An antibody against argininosuccinate lyase, one change at a time

This site asks a binder to cover greasy side chains while satisfying the charges around them. Valines, a leucine and tyrosines lie on and beside a set of strands, with aspartates and lysines close by and an exposed loop carrying methionine and tryptophan. Covering such a surface displaces water, so polar groups need new partners. The target is argininosuccinate lyase from an Ignavibacteria bacterium, possibly just one domain of it.

Target sequence: MKKAFYLAVFAVLFFAASQEVSAQAAQDFTLVNQTGVSIYQLHVSPSDTKMWGDDVLASGVLNSGTQTGIVFSPANEVCLYDIKVTDKDGSSLYWTGVDLCKYAEITLYYDFDKAEGTATFK

Starting antibody Fv: VH: EVQLVESGGGLVQPGRSLRLSCAASGFKSFGQPMHWARQVPGKGLEWVSGIIGSGATKEYADSVKGRFAMSRDNAKNSLYLEMNSLRTEDTALYYCAKLEEGEFGGNYFYMAVWGQGTTVTVSS VL: DIQMTQSPSSLSASVGDRVTITCRASQSVSGSLSWYQQKPGKAPKLLINSASYLQSGVPPWFSGSGSGTDFTLTISSLQPEDFATYYCQQTLHYPFTFGQGTKVEIK

Every structure here is computed, and any effect on binding is a prediction rather than a measurement. Numbering is sequential along each chain. Antibody residues carry a VH or VL label, and unlabelled residues belong to the target. The starting design is the current lead until a trial displaces it.

The first trial changes VH glycine 55 to lysine and VH tyrosine 108 to tryptophan. The glycine, in CDR-H2, grazes Ala115 and Glu116, while the tyrosine, in CDR-H3, rests against Lys50. The pair is predicted to be strongly deleterious, and no reliable complex emerges. Lysine might seem a natural partner for Glu116, but the loop may need glycine's flexibility, or the tryptophan may be too bulky.

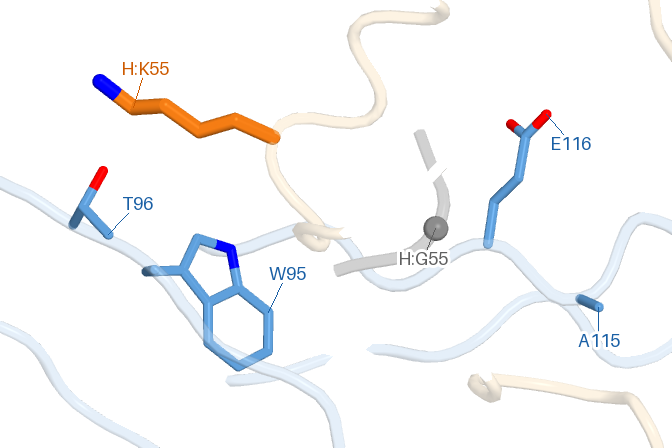
VH glycine 55 to lysine, laid onto the earlier pose near Ala115 and Glu116, with the old side chain gray, the new one orange and target residues blue. Throughout, dashed lines are the polar contacts of just the one model drawn; a bond that most other predictions lack is treated as absent in the text.

Next come VH glycine 31 to methionine, VH glycine 53 to isoleucine and VH alanine 56 to arginine. The glycines make backbone hydrogen bonds to Tyr110 and Tyr94 respectively, and the alanine brushes Glu116 and Gly117. Together the changes are predicted to be highly deleterious, leaving the binding geometry uncertain. Where backbone approaches the target this closely, there may be little room for large side chains.

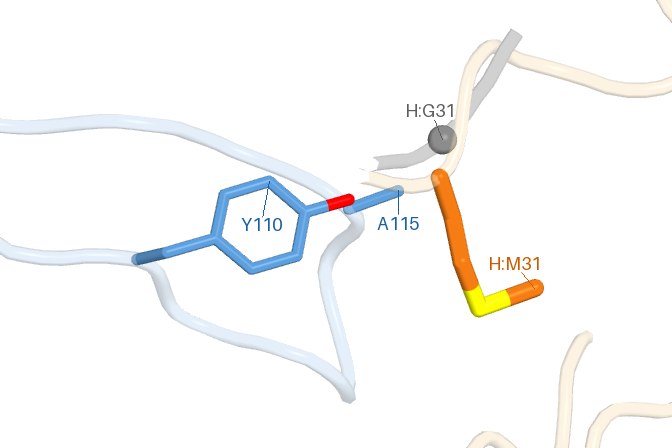
VH glycine 31 to methionine, shown with Tyr110 and Ala115.

The third trial combines VH isoleucine 52 to tryptophan, VH serine 54 to asparagine and VH glycine 105 to alanine. The isoleucine skims Tyr94, and the glycine skims Lys50 and Met51. The serine pairs its backbone with Tyr94 and Gly117, packs against Trp95 and Gly117, and also hydrogen-bonds to the Gly117 backbone. The predicted effect is strongly deleterious, with no dependable placement of the antibody. Tryptophan could crowd CDR-H2, though its effect is not isolated.

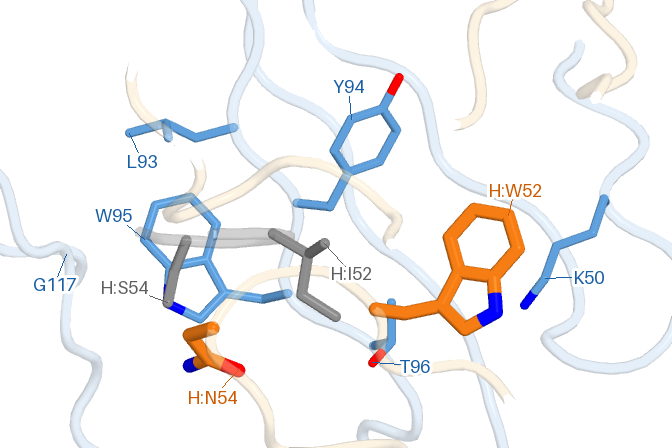
VH serine 54 to asparagine and VH isoleucine 52 to tryptophan, with Tyr94, Trp95 and Gly117 among the target residues.

Another trial pairs VH serine 29 to asparagine with VH glycine 55 to arginine. The serine, in CDR-H1, lies against Asp87, and the glycine sits at the edge of Ala115 and Glu116. This is predicted to be severely deleterious and yields no trustworthy pose. Both long, positive replacements at VH position 55 have now fared badly, although each had company.

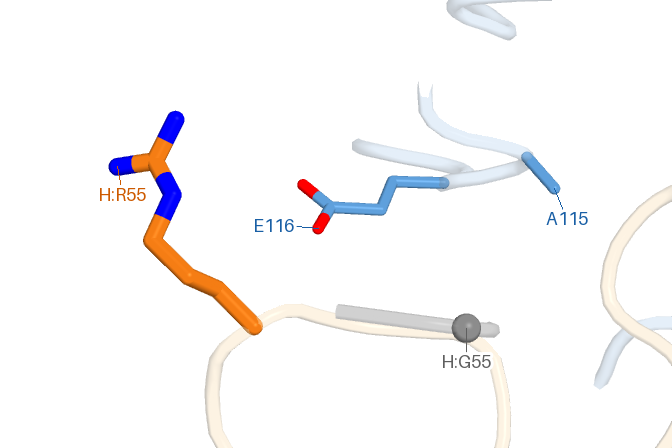
VH glycine 55 to arginine, laid onto the earlier pose beside Ala115 and Glu116.

VH serine 29 to asparagine, beside Asp87, is then tried with VH lysine 58 to serine, which replaces a salt-bridge partner of Glu116. These changes are also predicted to be strongly deleterious, and the complex is again poorly defined. Asparagine is common to this trial and the previous one, suggesting a tight space near Asp87, but losing the salt bridge could also be responsible.

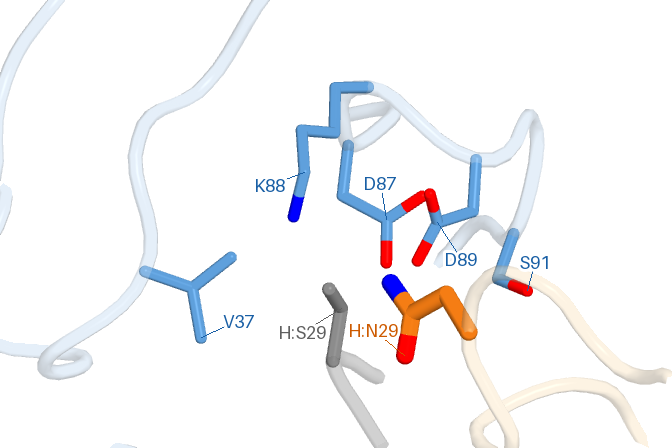
VH serine 29 to asparagine, laid onto the earlier pose near Val37, Asp87 and Asp89.

The sixth trial takes VH serine 54 to asparagine and VH glycine 105 to tyrosine. The serine lies along Tyr94, Trp95 and Gly117, and the glycine only just reaches Lys50 and Met51. The combination is predicted to be beneficial and becomes the current lead. VH Asn54 keeps the backbone pairing and packing but loses the extra bond to Gly117. VH Tyr105 packs against Met51, and the VH Ser29 backbone gains a hydrogen bond to Tyr110. An aromatic ring suits methionine's polarizable sulfur, which may explain the gain. The asparagine, evidently tolerated here, is unlikely to explain the third trial alone.

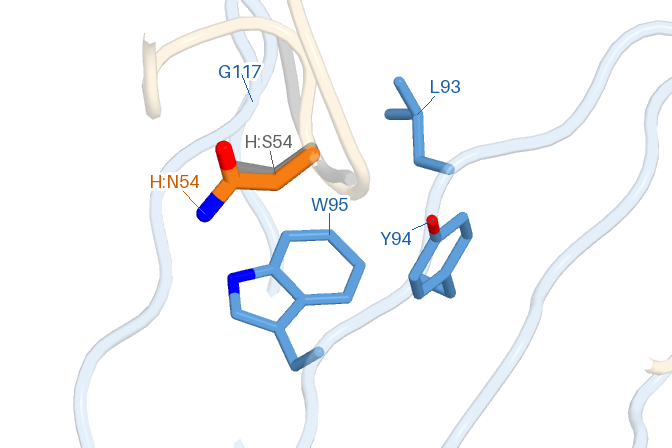
VH serine 54 to asparagine, shown with Leu93, Tyr94, Trp95 and Gly117.

On this background come VH phenylalanine 30 to alanine and VH tyrosine 105 to tryptophan. The phenylalanine nestles among Val37, Val85, Asp87, Ser91, Ser92, Leu93 and Tyr110, with backbone bonds to Asp87 and Ser91, while the tyrosine covers Met51. The result is predicted to be strongly deleterious, without a credible docked structure. Alanine probably leaves a largely hydrophobic pocket empty, though the tryptophan may contribute.

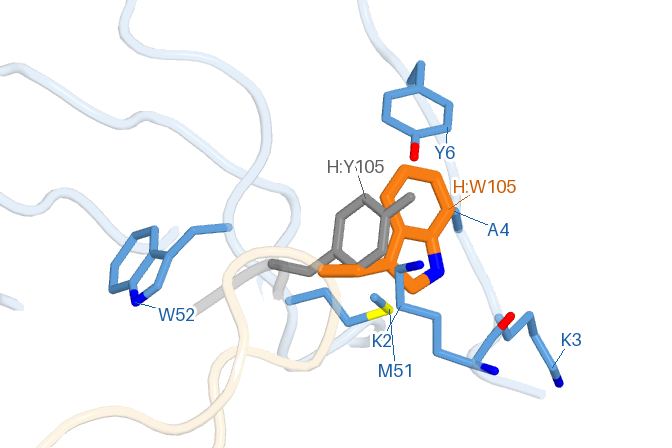
VH tyrosine 105 to tryptophan, laid onto the earlier pose with Met51, Trp52 and residues near the target's N-terminus.

The eighth trial changes VH phenylalanine 30 to tyrosine, in that same pocket, and VH tyrosine 108 to lysine, where the ring now only grazes Lys50 and Met51. The pair is predicted to be highly deleterious, and the pose cannot be trusted. The pocket may lack room or a partner for an added hydroxyl, and the new lysine could be repelled by Lys50.

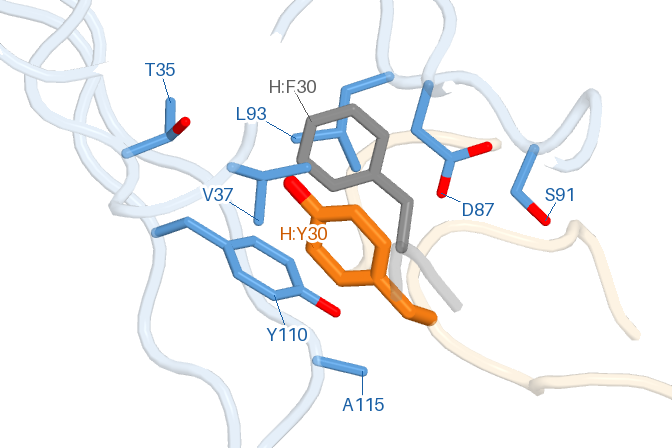
VH phenylalanine 30 to tyrosine, laid onto the earlier pose among Val37, Asp87, Leu93 and Tyr110.

Next are VH glutamate 100 to leucine, VH glycine 106 to lysine and VL serine 30 to aspartate. The glycine brushes Trp52, and the other two have no lasting target contact. The set is predicted to be beneficial, and all three enter the current lead. VH Leu100 packs on Gly90, and VL Asp30 forms a salt bridge with Lys50. VH Lys106 forms one with Asp82, hydrogen-bonds to Ser45 and the backbones of Pro46, Thr49 and Lys50, and lies against the loop from Thr49 to Trp52.

The pose shifts as well. VH Phe30 reaches Thr35 and VH Asn54 reaches Leu93, while a new bond from VH Asn54 to the Tyr94 backbone replaces the backbone pairing there. The VH Ser29 bond to Tyr110 disappears. The lysine is the likeliest contributor, since its hydrocarbon stem can pack while its charged tip meets oxygen atoms, but the credit belongs to the set.

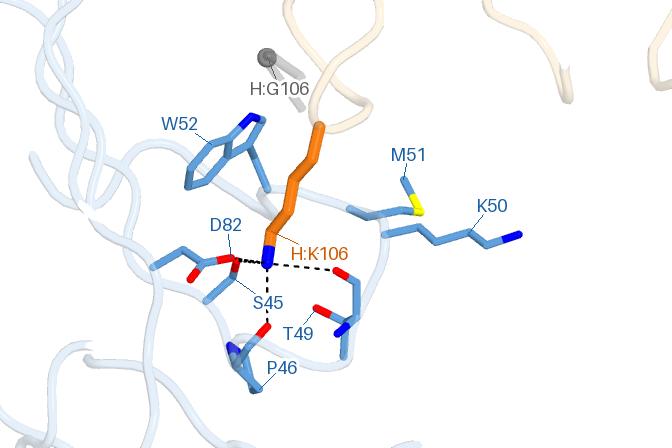
VH glycine 106 to lysine, with the old binder laid onto the new pose beside Ser45, Trp52 and Asp82.

The tenth trial brings VH lysine 28 to histidine, VH phenylalanine 30 to serine and VH phenylalanine 104 to histidine. In that order, the old residues graze Phe112, fill the pocket around Val37 and Leu93, and pair backbones with Trp52. The prediction is strongly deleterious, with no convincing complex. Small, polar serine seems a poor filling for the pocket, though either histidine could add to the damage.

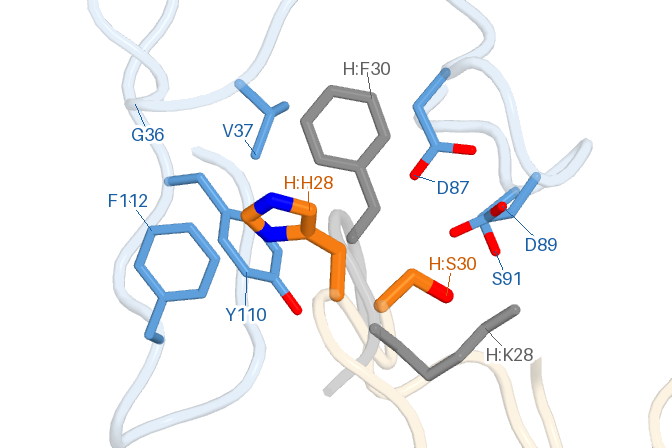
VH phenylalanine 30 to serine and VH lysine 28 to histidine, near Val37, Asp87, Tyr110 and Phe112.

Then come VH serine 29 to glycine and VH glycine 102 to serine. The old serine lightly contacts Val37, Asp87, Asp89, Tyr110 and Phe112, and the old glycine skims Trp52 and Lys84. These changes are predicted to be beneficial, and both join the current lead. VH Gly29 keeps those light contacts except with Asp89, while VH Ser102 makes a backbone hydrogen bond to Lys84. Serine may steady CDR-H3, and glycine may ease a tight spot, consistent with the asparagine results at VH position 29.

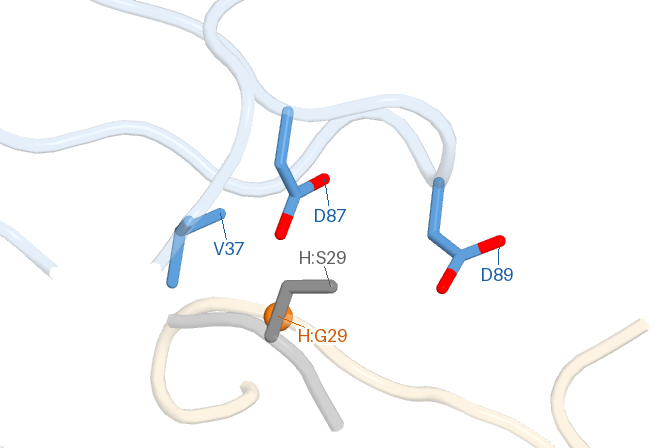
VH serine 29 to glycine, shown with Val37, Asp87 and Asp89.

The twelfth trial changes VH phenylalanine 30 to valine, in the hydrophobic pocket, and VH lysine 106 to tryptophan, at the network around Ser45 and Asp82. This is predicted to be severely deleterious, and the antibody finds no reliable position. Valine is greasy but probably too short, and tryptophan cannot supply lysine's charge.

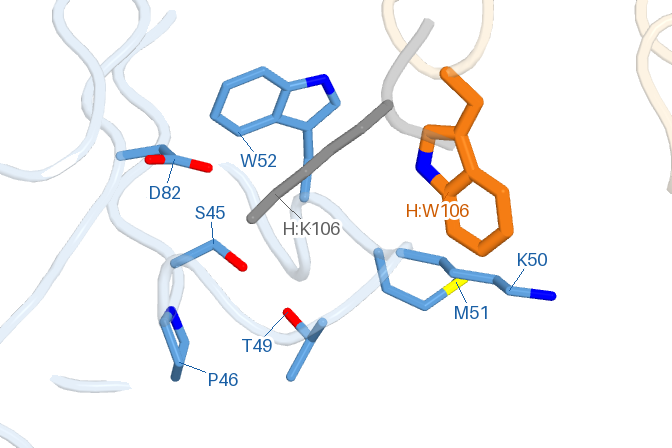
VH lysine 106 to tryptophan, laid onto the earlier pose near Ser45, Lys50, Trp52 and Asp82.

VH leucine 100 to methionine and VL aspartate 30 to serine follow, replacing residues that pack on Gly90 and form a salt bridge with Lys50, respectively. The effect is predicted to be neutral, so the current lead stands. Methionine only brushes Gly90, and serine has no persistent contact. That salt bridge seems dispensable, which points further toward VH Lys106 as the source of the ninth trial's gain.

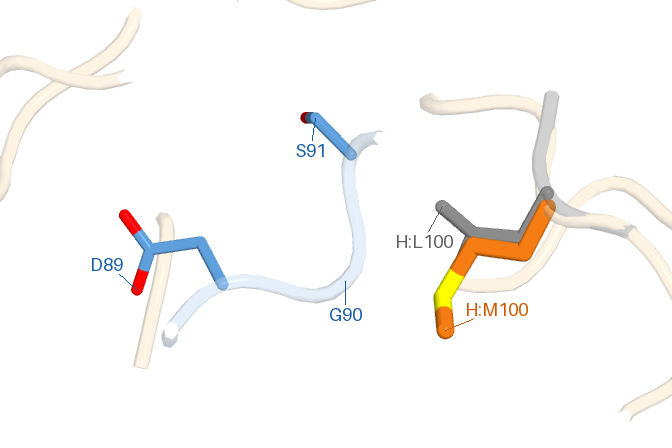
VH leucine 100 to methionine, shown with Asp89, Gly90 and Ser91.

The fourteenth trial changes VH isoleucine 52 to serine and VL phenylalanine 96 to tryptophan, neither of which steadily touches the target in the current lead. The pair is predicted to be beneficial and is carried forward. Neither new residue holds a contact either, so direct interactions do not explain the gain. Elsewhere, VH Phe30 adds a backbone bond to Ser91, and VH Gln32 trades its bond to Ser91 for packing there and a bond to the Ser92 backbone. VH Lys98 loses its bond to the Asp89 backbone, and the VL Asp30 salt bridge goes. The loops may simply settle differently.

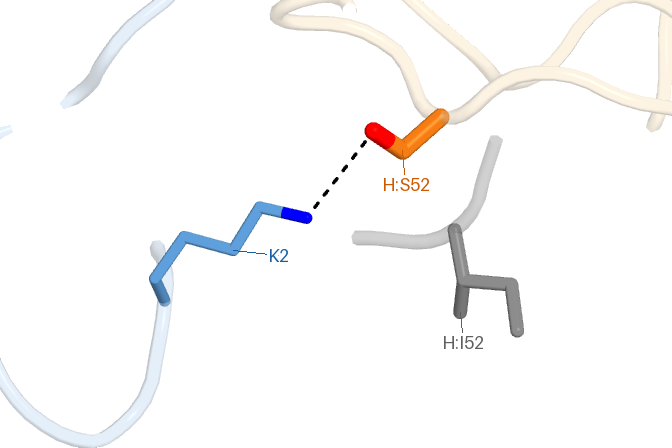
VH isoleucine 52 to serine, shown with the target's Lys2.

This design is the best overall, predicted to be far better than the start and with a confidently modelled interface. It carries VH Gly29, Ser52, Asn54, Leu100, Ser102, Tyr105 and Lys106, plus VL Asp30 and Trp96.

Final antibody Fv: VH: EVQLVESGGGLVQPGRSLRLSCAASGFKGFGQPMHWARQVPGKGLEWVSGISGNGATKEYADSVKGRFAMSRDNAKNSLYLEMNSLRTEDTALYYCAKLLESEFYKNYFYMAVWGQGTTVTVSS VL: DIQMTQSPSSLSASVGDRVTITCRASQSVDGSLSWYQQKPGKAPKLLINSASYLQSGVPPWFSGSGSGTDFTLTISSLQPEDFATYYCQQTLHYPWTFGQGTKVEIK

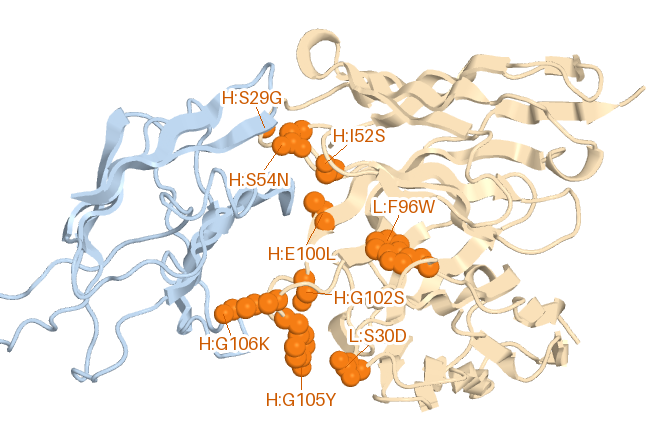
The whole final complex, with the target pale blue, the binder pale orange and side chains that differ from the start as orange spheres.

The predictions favor a binder that grips two patches through VH. In CDR-H1, they favor phenylalanine at VH position 30, among Val37, Val85, Leu93 and Tyr110, with a glycine on each side. In CDR-H3, they favor a long, positive side chain at VH position 106 for Asp82 and nearby oxygens, and tyrosine at VH position 105 against Met51. VH Glu101 supports this patch through a salt bridge with Lys84, alongside backbone bonds from VH Ser102 to Lys84 and VH Phe104 to Trp52. At the rim, VH Asn54 ends up hydrogen-bonded to Glu116, while a VL salt bridge to Lys50 appears optional.

The predictions disfavor shrinking VH Phe30 or adding a hydroxyl to it, replacing VH Lys106 with tryptophan, and putting bulk at VH positions 29, 31, 52, 53 and 55. Each warning comes from combined changes, so the repeated pattern at VH Phe30 is the most persuasive.